The target is a PH domain-containing protein from Rhodobacterales.

Target sequence: MTWDGKKIVGLRDQTVGENAALYEFLLLPEEQVVREFKSVRDCLICTDRRVISIDVQGLRGKKKEFVSIAYASVTAFSVETAGTFDLDSELKIWLSGMGLVQFEFLKGADVMPLISLLSKATIGAK

Starting binder, a nanobody numbered sequentially along its chain: QVQLVESGGGLVQAEGSLRLSCLVSGDIPDYNIMGWYRQAPGKQREFVARIFSSGNTSYADSVRGRFTISKDNSKKTLYLQMGSLQPEDTAVYYCRLQSRNAYWGQGTQVTVSS

The predicted pose of the binder on its target:
Amino acid sequence: MTWDGKKIVGLRDQTVGENAALYEFLLLPEEQVVREFKSVRDCLICTDRRVISIDVQGLRGKKKEFVSIAYASVTAFSVETAGTFDLDSELKIWLSGMGLVQFEFLKGADVMPLISLLSKATIGAK
Amino acid sequence: QVQLVESGGGLVQAEGSLRLSCLVSGDIPDYNIMGWYRQAPGKQREFVARIFSSGNTSYADSVRGRFTISKDNSKKTLYLQMGSLQPEDTAVYYCRLQSRNAYWGQGTQVTVSS
């Protein structure tokens, strides 16, 4: 599956640092982790500069793919939040040259810090 | 709720050493990222060092080789050993704990005289 149109589902909150062994080698010295989410197959690390998507369920966990999505590369985003009968929040982001990527979070996941970072990046706030 | 209190700052001569401590109180999450930041007058707060739950560390280039971050979980204390201090290291130093929320201490002043 290409990343254009990819949808990552079942994301729930993790404590920052809980998945550090997966991503600490990727972080720039001044880069701060803001939120972590995890599903059965994927781990999503939100920093102050980017989202890092990690496929952690390859063949017995031996193959891992890391994808770095800079907030600065996002051209548009949409958020659909859970209603009374919805269990999930859905975030869509459109990336120059990469297309649409979708993330679905289980009810109760705190996605507002990620939305704030996306808002600042897409309106060009410094 | 988590509270952070820094101590160990003061006035020191260039090439001197200081050890900062950060006492963490309250219910500390099992997983977190702790670190030290500093802010000189008129400048933005900048990263100094951090330590992950694994014990792995990273440092700003300007302090690498001179500063050492460590922690003692039994004492709920984060440390910053600062060596080879220079006047450019003069700043208020802040302890930070990031988990679901970011918590900051109130800071401790370090002044390095030439």
């Amino acid at each position: 599956m290409t990343w254009d149109g990819k949808k990552i589902v079942g994301l729930r909150d993790q404590t920052v640092g809980e998945n550090a062994a997966l991503y600490e080698f990727l972080l720039l010295p001044e880069e701060q982790v803001v939120r972590e989410f995890k599903s059965v197959r994927d781990c999503l690390i939100c920093t102050d500069r980017r989202v890092i998507s990690i496929d952690v369920q390859g063949l017995r966990g031996k193959k891992k793919e890391f994808v770095s999505i800079a907030y600065a590369s996002v051209t548009a985003f949409s958020v659909e939040t859970a209603g009374t009968f919805d269990l999930d929040s859905e975030l869509k982001i459109w990336l120059s040259g990469m297309g649409l990527v979708q993330f679905e979070f289980l009810k109760g996941a705190d996605v507002m810090p990620l939305i704030s970072l996306l808002s600042k990046a897409t309106i060009g706030a410094k | 709720q988590v509270q952070l209190v820094e101590s160990g700052g003061g006035l020191v001569q260039a090439e001197g050493s200081l050890r900062l401590s950060c006492l963490v109180s309250g219910d500390i999450p099992d997983y977190n990222i702790m670190g030290w930041y500093r802010q000189a007058p008129g400048k933005q707060r900048e990263f100094v060092a951090r330590i992950f739950s694994s014990g792995n560390t990273s440092y700003a280039d300007s302090v690498r080789g001179r500063f050492t971050i460590s922690k003692d979980n039994s004492k709920k204390t984060l440390y910053l050993q600062m060596g080879s201090l220079q006047p450019e290291d003069t700043a208020v130093y802040y302890c930070r704990l990031q988990s679901r929320n970011a918590y900051w201490g109130q800071g401790t002043q370090v002044t390095v005289s030439s």

All structures and binding outcomes here come from computer models of the complex, not from measurements.

## Mutant 1: CDR3

In the computational model, does the binder change Q98L/R100Q tighten or loosen the complex?

Prediction: It loosens the complex greatly, and the starting design stays.

Originally, Q98 rests against target V16, while R100 forms a salt bridge with target D13 and a backbone hydrogen bond to target R35. The mutant cannot be placed reliably. Glutamine lacks the charge for that salt bridge, but either substitution could be responsible.

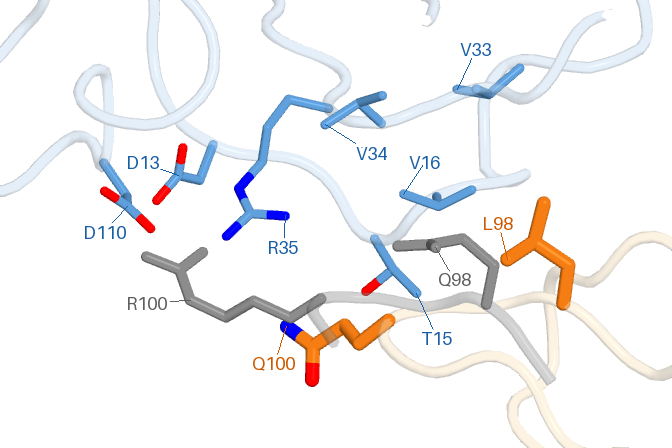
Q98L/R100Q near target D13, V16 and R35, with old side chains gray, new ones orange and target residues blue. These views use one predicted model apiece and draw its polar contacts as dashes; some don't hold up in repeat predictions, and the text doesn't count them.

## Mutant 2: CDR2

Is R50K/N56Y expected to strengthen the binder's hold on the target?

Prediction: Yes, it strengthens binding, and both substitutions are carried forward.

R50 hydrogen-bonds to the backbone of target loop residues L28, P29 and E31; lysine keeps the last two. Y56 gives up asparagine's hydrogen bond to target E24 and lies against both E24 and F25 in a helix. The ring's broader surface may help, though neither substitution is tested alone.

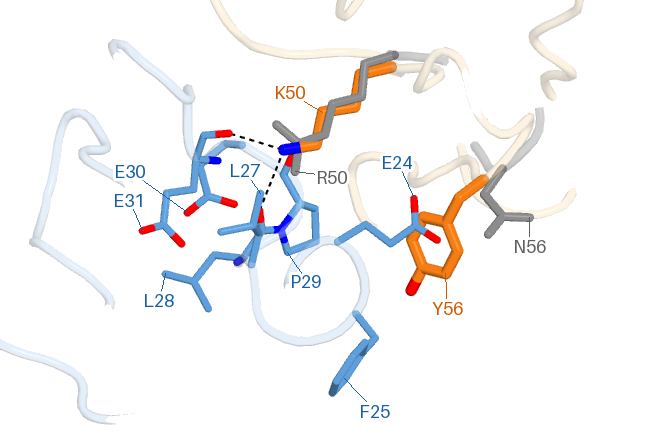
R50K/N56Y beside target E24, F25, P29 and E31.

## Mutant 3: CDR3

How does R100Y stack up against the best design so far on modelled binding?

Prediction: Far behind it, so R100 stays.

With tyrosine replacing the arginine that pairs with target D13, the model finds no dependable binding arrangement. Both neutral replacements at this position share that result, suggesting that a long, positive side chain matters here.

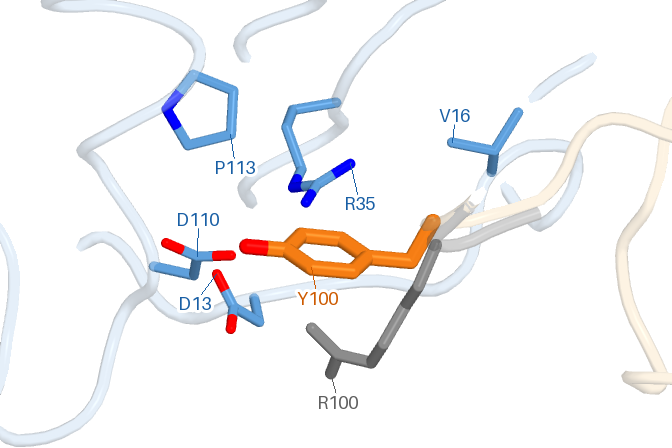
R100Y laid onto the earlier design's pose, near target D13, R35 and D110.

## Mutant 4: CDR2 and CDR3

What is the computed verdict on S58A/S99I: tighter, looser or the same binding?

Prediction: Tighter, and both substitutions join the best design so far.

Alanine, like serine, sits against target P29, a nonpolar ring that may suit it better. S99 only grazes target T15, V16 and V34, and I99 only grazes V16, V34 and R35. Elsewhere, the binder's own P29 gains contact with target T15, and binder Q98 shifts from target V16 to V33. These small changes do not reveal which substitution helps.

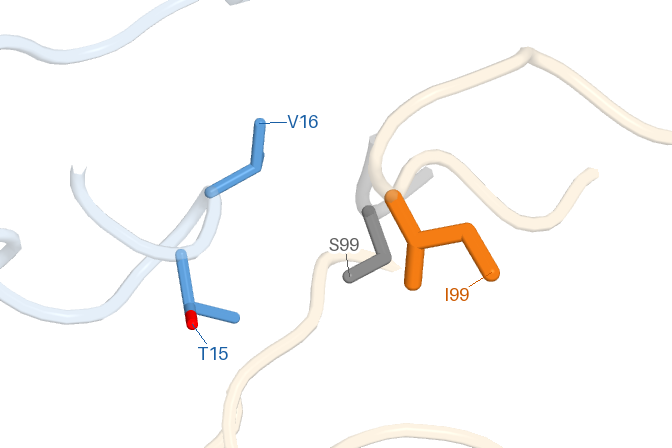
S99I near target T15 and V16.

## Mutant 5: CDR2 and CDR3

In the model, is complex formation favoured or disfavoured by Y56M/I99T?

Prediction: Disfavoured, so neither is kept.

Methionine still meets target E24, as Y56 does. T99 brushes target V16 and V34 but loses isoleucine's faint contact with R35. The contacts explain little, although the pair removes both an aromatic ring and some nonpolar bulk.

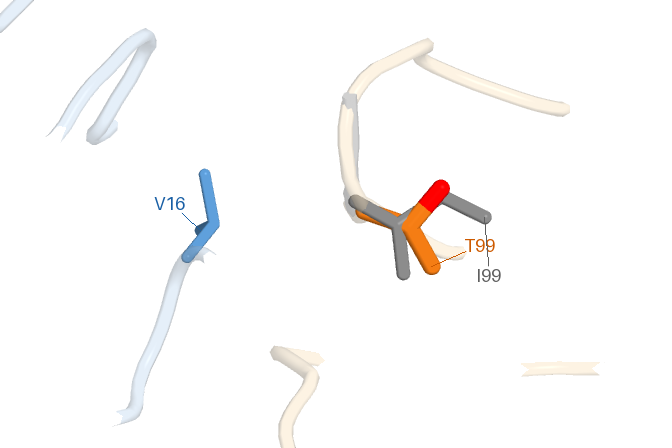
I99T near target V16.

## Mutant 6: CDR1 and CDR2

After P29N/F52M, how well is the binder expected to bind?

Prediction: Probably less well than before, and both are dropped.

Binder P29 rests on target T15, which asparagine hardly reaches. M52 keeps phenylalanine's contacts with target A20, Y23 and E24 and adds L27, while binder S53 gains a hydrogen bond to the backbone of target G17. Trading two rigid rings for flexible side chains may cost more than these additions return.

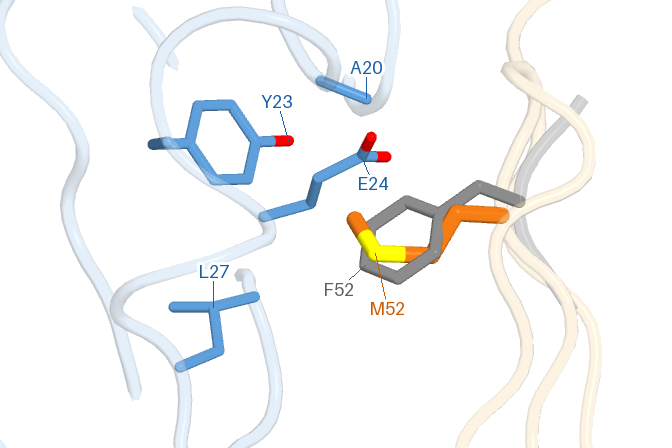
F52M against target A20, Y23, E24 and L27.

## Mutant 7: CDR1

Does Y31I tighten or loosen the modelled complex?

Prediction: It loosens the complex, so Y31 stays.

Isoleucine touches the same target residues as tyrosine: T15, G17 and E18. However, neighbouring binder N32 loses its backbone-to-backbone hydrogen bond with target V16. A flat ring may fit over glycine, which has no side chain, better than a branched group does.

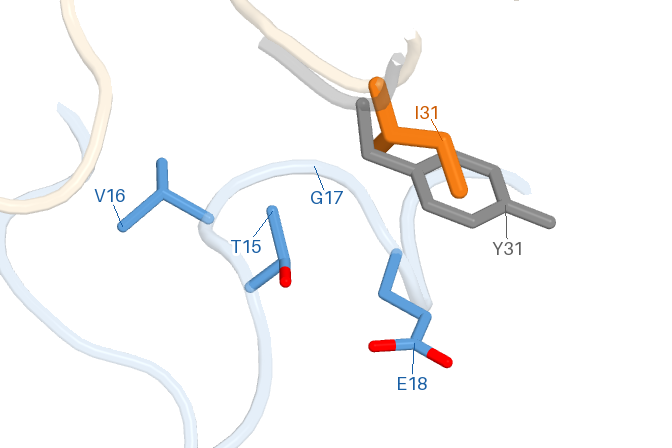
Y31I beside target T15, V16, G17 and E18.

## Mutant 8: CDR1 and CDR3

Is Y31R/R96L predicted to strengthen the hold on the target?

Prediction: No, binding gets weaker, and neither is kept.

R31 touches target E18 and hydrogen-bonds to its backbone, but abandons T15 and G17. Leucine cannot reproduce R96's hydrogen bond to target Q32 and scarcely reaches it. Binder Y37 also loses its bond to Q32, and binder N32 its bond to target V16. Either site could account for the decline.

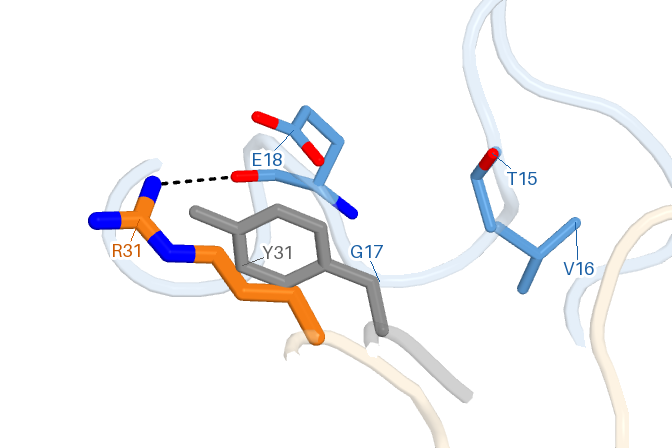
Y31R beside target T15, G17 and E18.

## Mutant 9: CDR1 and CDR2

How does Y31L/Y56V compare with the best design so far on computed binding?

Prediction: Far behind it, and both are discarded.

Of tyrosine's three target partners, L31 retains only E18. V56 still touches target E24, but binder F52 loses target Y23. Two smaller aliphatic side chains probably cover these surfaces less well than the rings do.

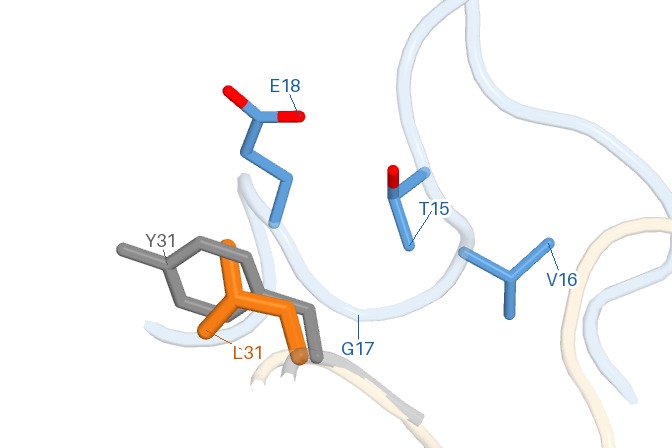
Y31L near target T15, G17 and E18.

## Mutant 10: CDR1 and CDR2

Does the model call Y31L/K50R tighter, looser or the same?

Prediction: Much looser, so Y31 and K50 remain.

L31 makes no consistent target contact. R50 bonds to the backbone of target P29 but misses E31, which lysine also reaches. Binder P29, N32 and A58 lose their contacts too, suggesting a disturbance across both loops.

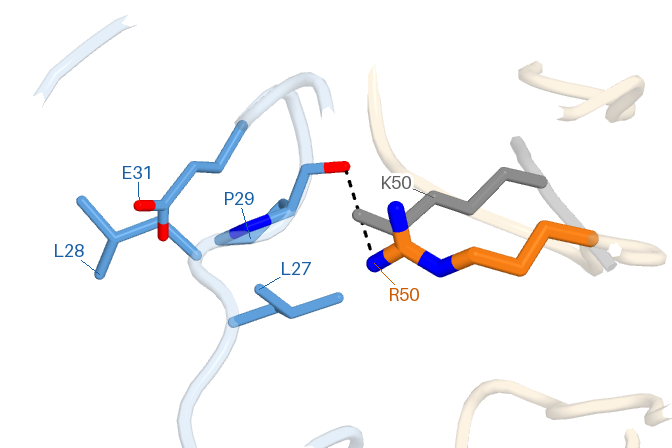
K50R beside target L27, L28, P29 and E31.

## Mutant 11: CDR2 and CDR3

Is modelled complex formation favoured or disfavoured by Y56I/Q98Y?

Prediction: Strongly disfavoured, and neither is carried forward.

Beforehand, Y56 lies against target E24 and Q98 against target V33. The mutant's placement is too uncertain to read new contacts from. Losing one ring and crowding the interface with another are both plausible causes.

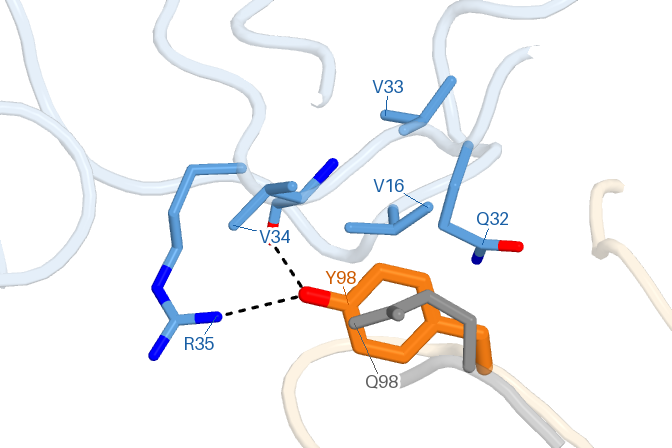
Q98Y near target V16, V33, V34 and R35.

## Mutant 12: CDR2

After Y56K, how well does the binder bind in the model?

Prediction: Probably far less well than before, so Y56 stays.

Lysine might seem a natural partner for acidic target E24, yet it only lies against it, as tyrosine does, without a salt bridge. Binder F52 also loses target Y23. This lone substitution suggests that the site values tyrosine's shape over an opposite charge.

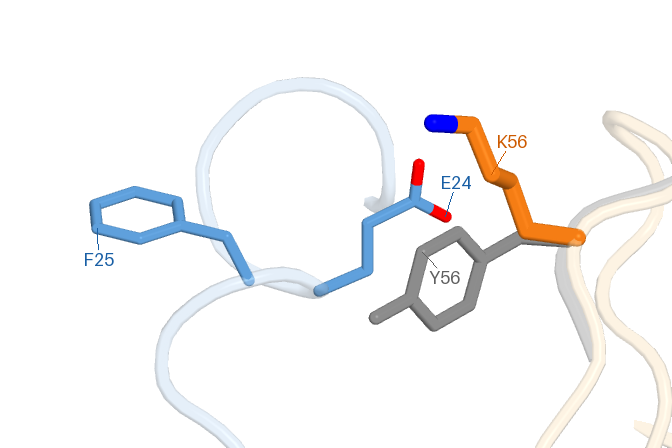
Y56K beside target E24 and F25.

## Mutant 13: CDR1

In the computation, does Y31F/N32M tighten or loosen the complex?

Prediction: It loosens the complex, and both are set aside.

Phenylalanine keeps target G17 and E18 but loses T15. M32 merely skims target V16, where N32 makes a backbone hydrogen bond. Since that bond does not use the side chain, its loss implies a shifted loop. The missing tyrosine hydroxyl and the methionine cannot be judged separately.

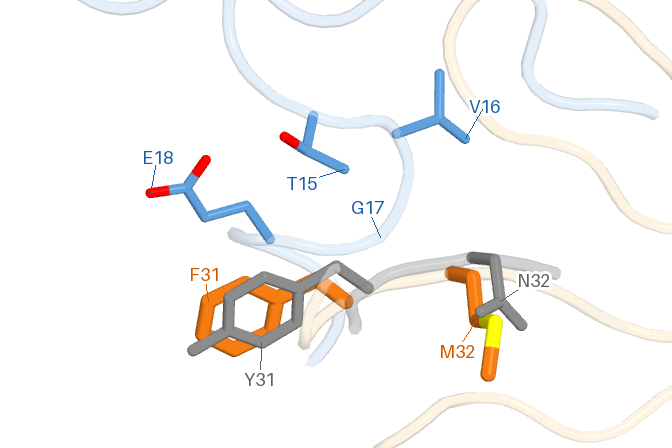
Y31F/N32M beside target T15, V16, G17 and E18.

## Mutant 14: CDR1

Is Y31L alone expected to strengthen the binder's hold?

Prediction: No, binding gets weaker, and tyrosine remains.

Leucine keeps target E18 but loses T15 and G17, and binder N32's bond to target V16 disappears. As with isoleucine, nonpolar bulk seems a poor stand-in for tyrosine. The decline is smaller than in mutants 9 and 10, implying that Y56V and K50R each add a penalty alongside Y31L.

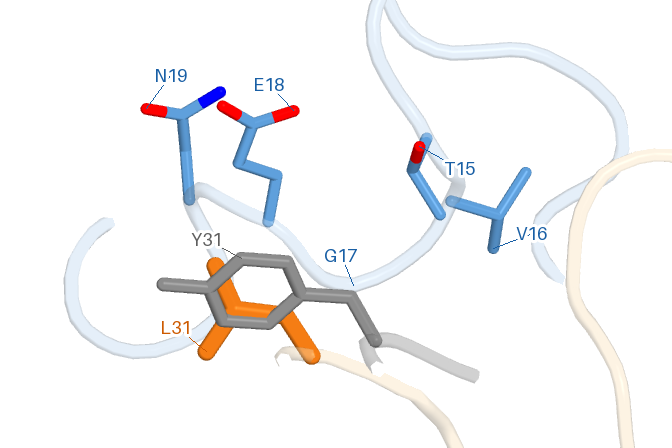
Y31L near target T15, V16, G17 and E18.

## Mutant 15: CDR2

How does S54T stack up against the best design so far on predicted binding?

Prediction: Ahead of it, and T54 is carried forward.

Serine hydrogen-bonds to target E24. Threonine preserves that bond and adds contact with target A21 on the same helix. Its extra methyl group probably supplies a small nonpolar fit while the hydroxyl continues its job.

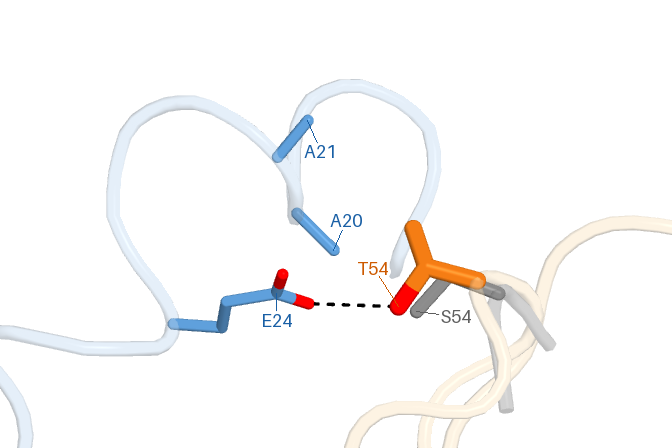
S54T beside target A20, A21 and E24.

## Mutant 16: CDR3

What is the modelled verdict on Q98W/I99V: tighter, looser or the same?

Prediction: Looser, so neither is kept.

Q98 now only brushes target V16, V33 and V34. Tryptophan presses against V16 and V34 and hydrogen-bonds to the V33 backbone, while V99 retains only isoleucine's faint contact with V16. Meanwhile, binder Y37 loses its bond to target Q32, and binder R96 no longer rests against it. Those losses may outweigh the gains, though the substitutions are not separated.

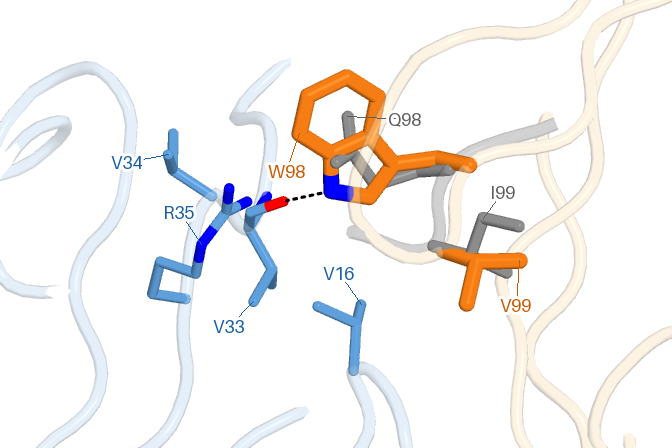
Q98W/I99V near target V16, V33, V34 and R35.

## Mutant 17: CDR1 and CDR2

Does the model favour or disfavour complex formation with Y31D/Y56H?

Prediction: It is strongly disfavoured, and both tyrosines stay.

D31 loses target T15 and, while still touching G17 and E18, puts an acid beside an acid. H56 retains target E24 but loses F25. Charge repulsion and reduced ring coverage could both contribute.

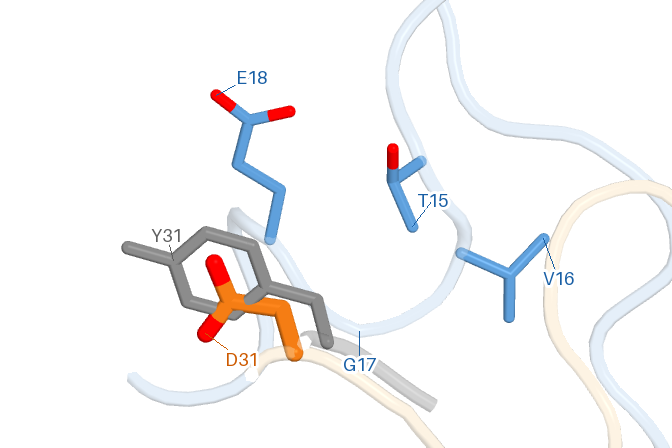
Y31D beside target T15, G17 and E18.

## Mutant 18: CDR1 and CDR2

After Y31R/T54K, how well is the binder predicted to bind?

Prediction: Probably far less well than before, and both are dropped.

The pair replaces Y31's cover over target T15, G17 and E18 and T54's fit against target A21 and E24. No trustworthy arrangement emerges, so the cause is unclear. Nearby glutamates are apparently not enough to make these long, positive side chains useful.

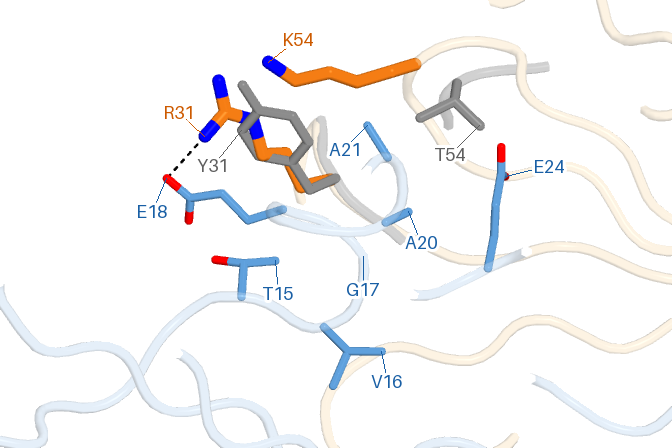
Y31R/T54K near target G17, E18, A21 and E24.

## Mutant 19: CDR3

Does Q98K tighten or loosen the computed complex?

Prediction: It loosens the complex greatly, so Q98 stays.

Where glutamine makes only light contact, lysine lies against target V16 and V34 and bonds to the V34 backbone. It also brings a positive charge close to target R35. As in mutant 16, binder Y37's bond and R96's packing with target Q32 are lost. Repulsion and disruption around Q32 probably both count against it.

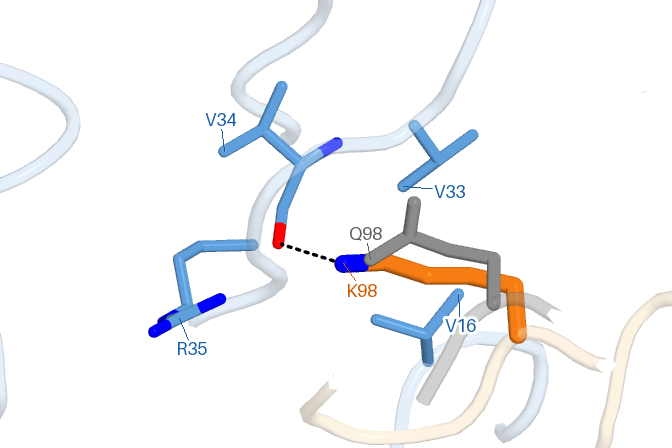
Q98K near target V16, V33, V34 and R35.

## What this target wants

The best design overall is mutant 15, which carries R50K/S54T/N56Y/S58A/S99I and is predicted to bind far better than the start.

Final sequence: QVQLVESGGGLVQAEGSLRLSCLVSGDIPDYNIMGWYRQAPGKQREFVAKIFSTGYTAYADSVRGRFTISKDNSKKTLYLQMGSLQPEDTAVYYCRLQIRNAYWGQGTQVTVSS

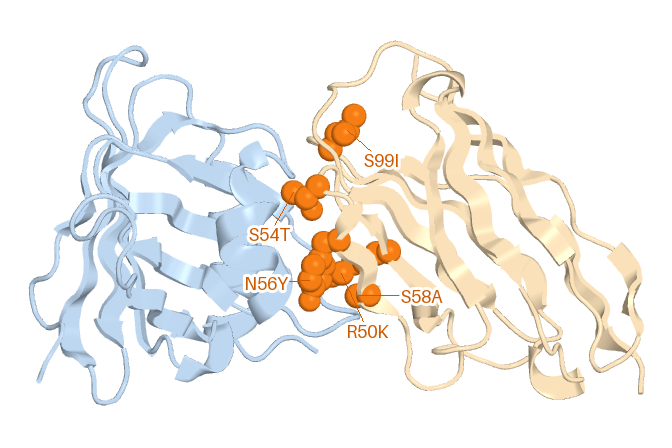
The whole final complex, with the target pale blue, the binder pale orange and side chains that differ from the start as orange spheres.

In CDR1, the predictions favor tyrosine at 31 over target T15, G17 and E18. Around it, binder P29 meets target T15, N32 bonds to the V16 backbone, and I33 touches V16 and V33.

Along the target helix, they favor aromatic F52 and Y56, with threonine at 54 supplying a hydroxyl for target E24 and a methyl for A21. At the following target loop, they favor lysine at 50 bonding to the backbone of P29 and E31, with nonpolar F47 and A58 against target P29.

Binder Y37 and R96 provide hydrogen bonds to target Q32. In CDR3, the predictions also favor modest, neutral glutamine at 98, isoleucine at 99, and arginine at 100, whose salt bridge in the final model is with target D110 rather than D13. Several of these preferences rest only on paired substitutions.

The models argue against replacing either tyrosine at 31 or 56, neutralizing position 100, or putting a positive charge or, less certainly, a large ring at 98. Extra contacts alone do not ensure better predicted binding, especially when existing hydrogen bonds are lost.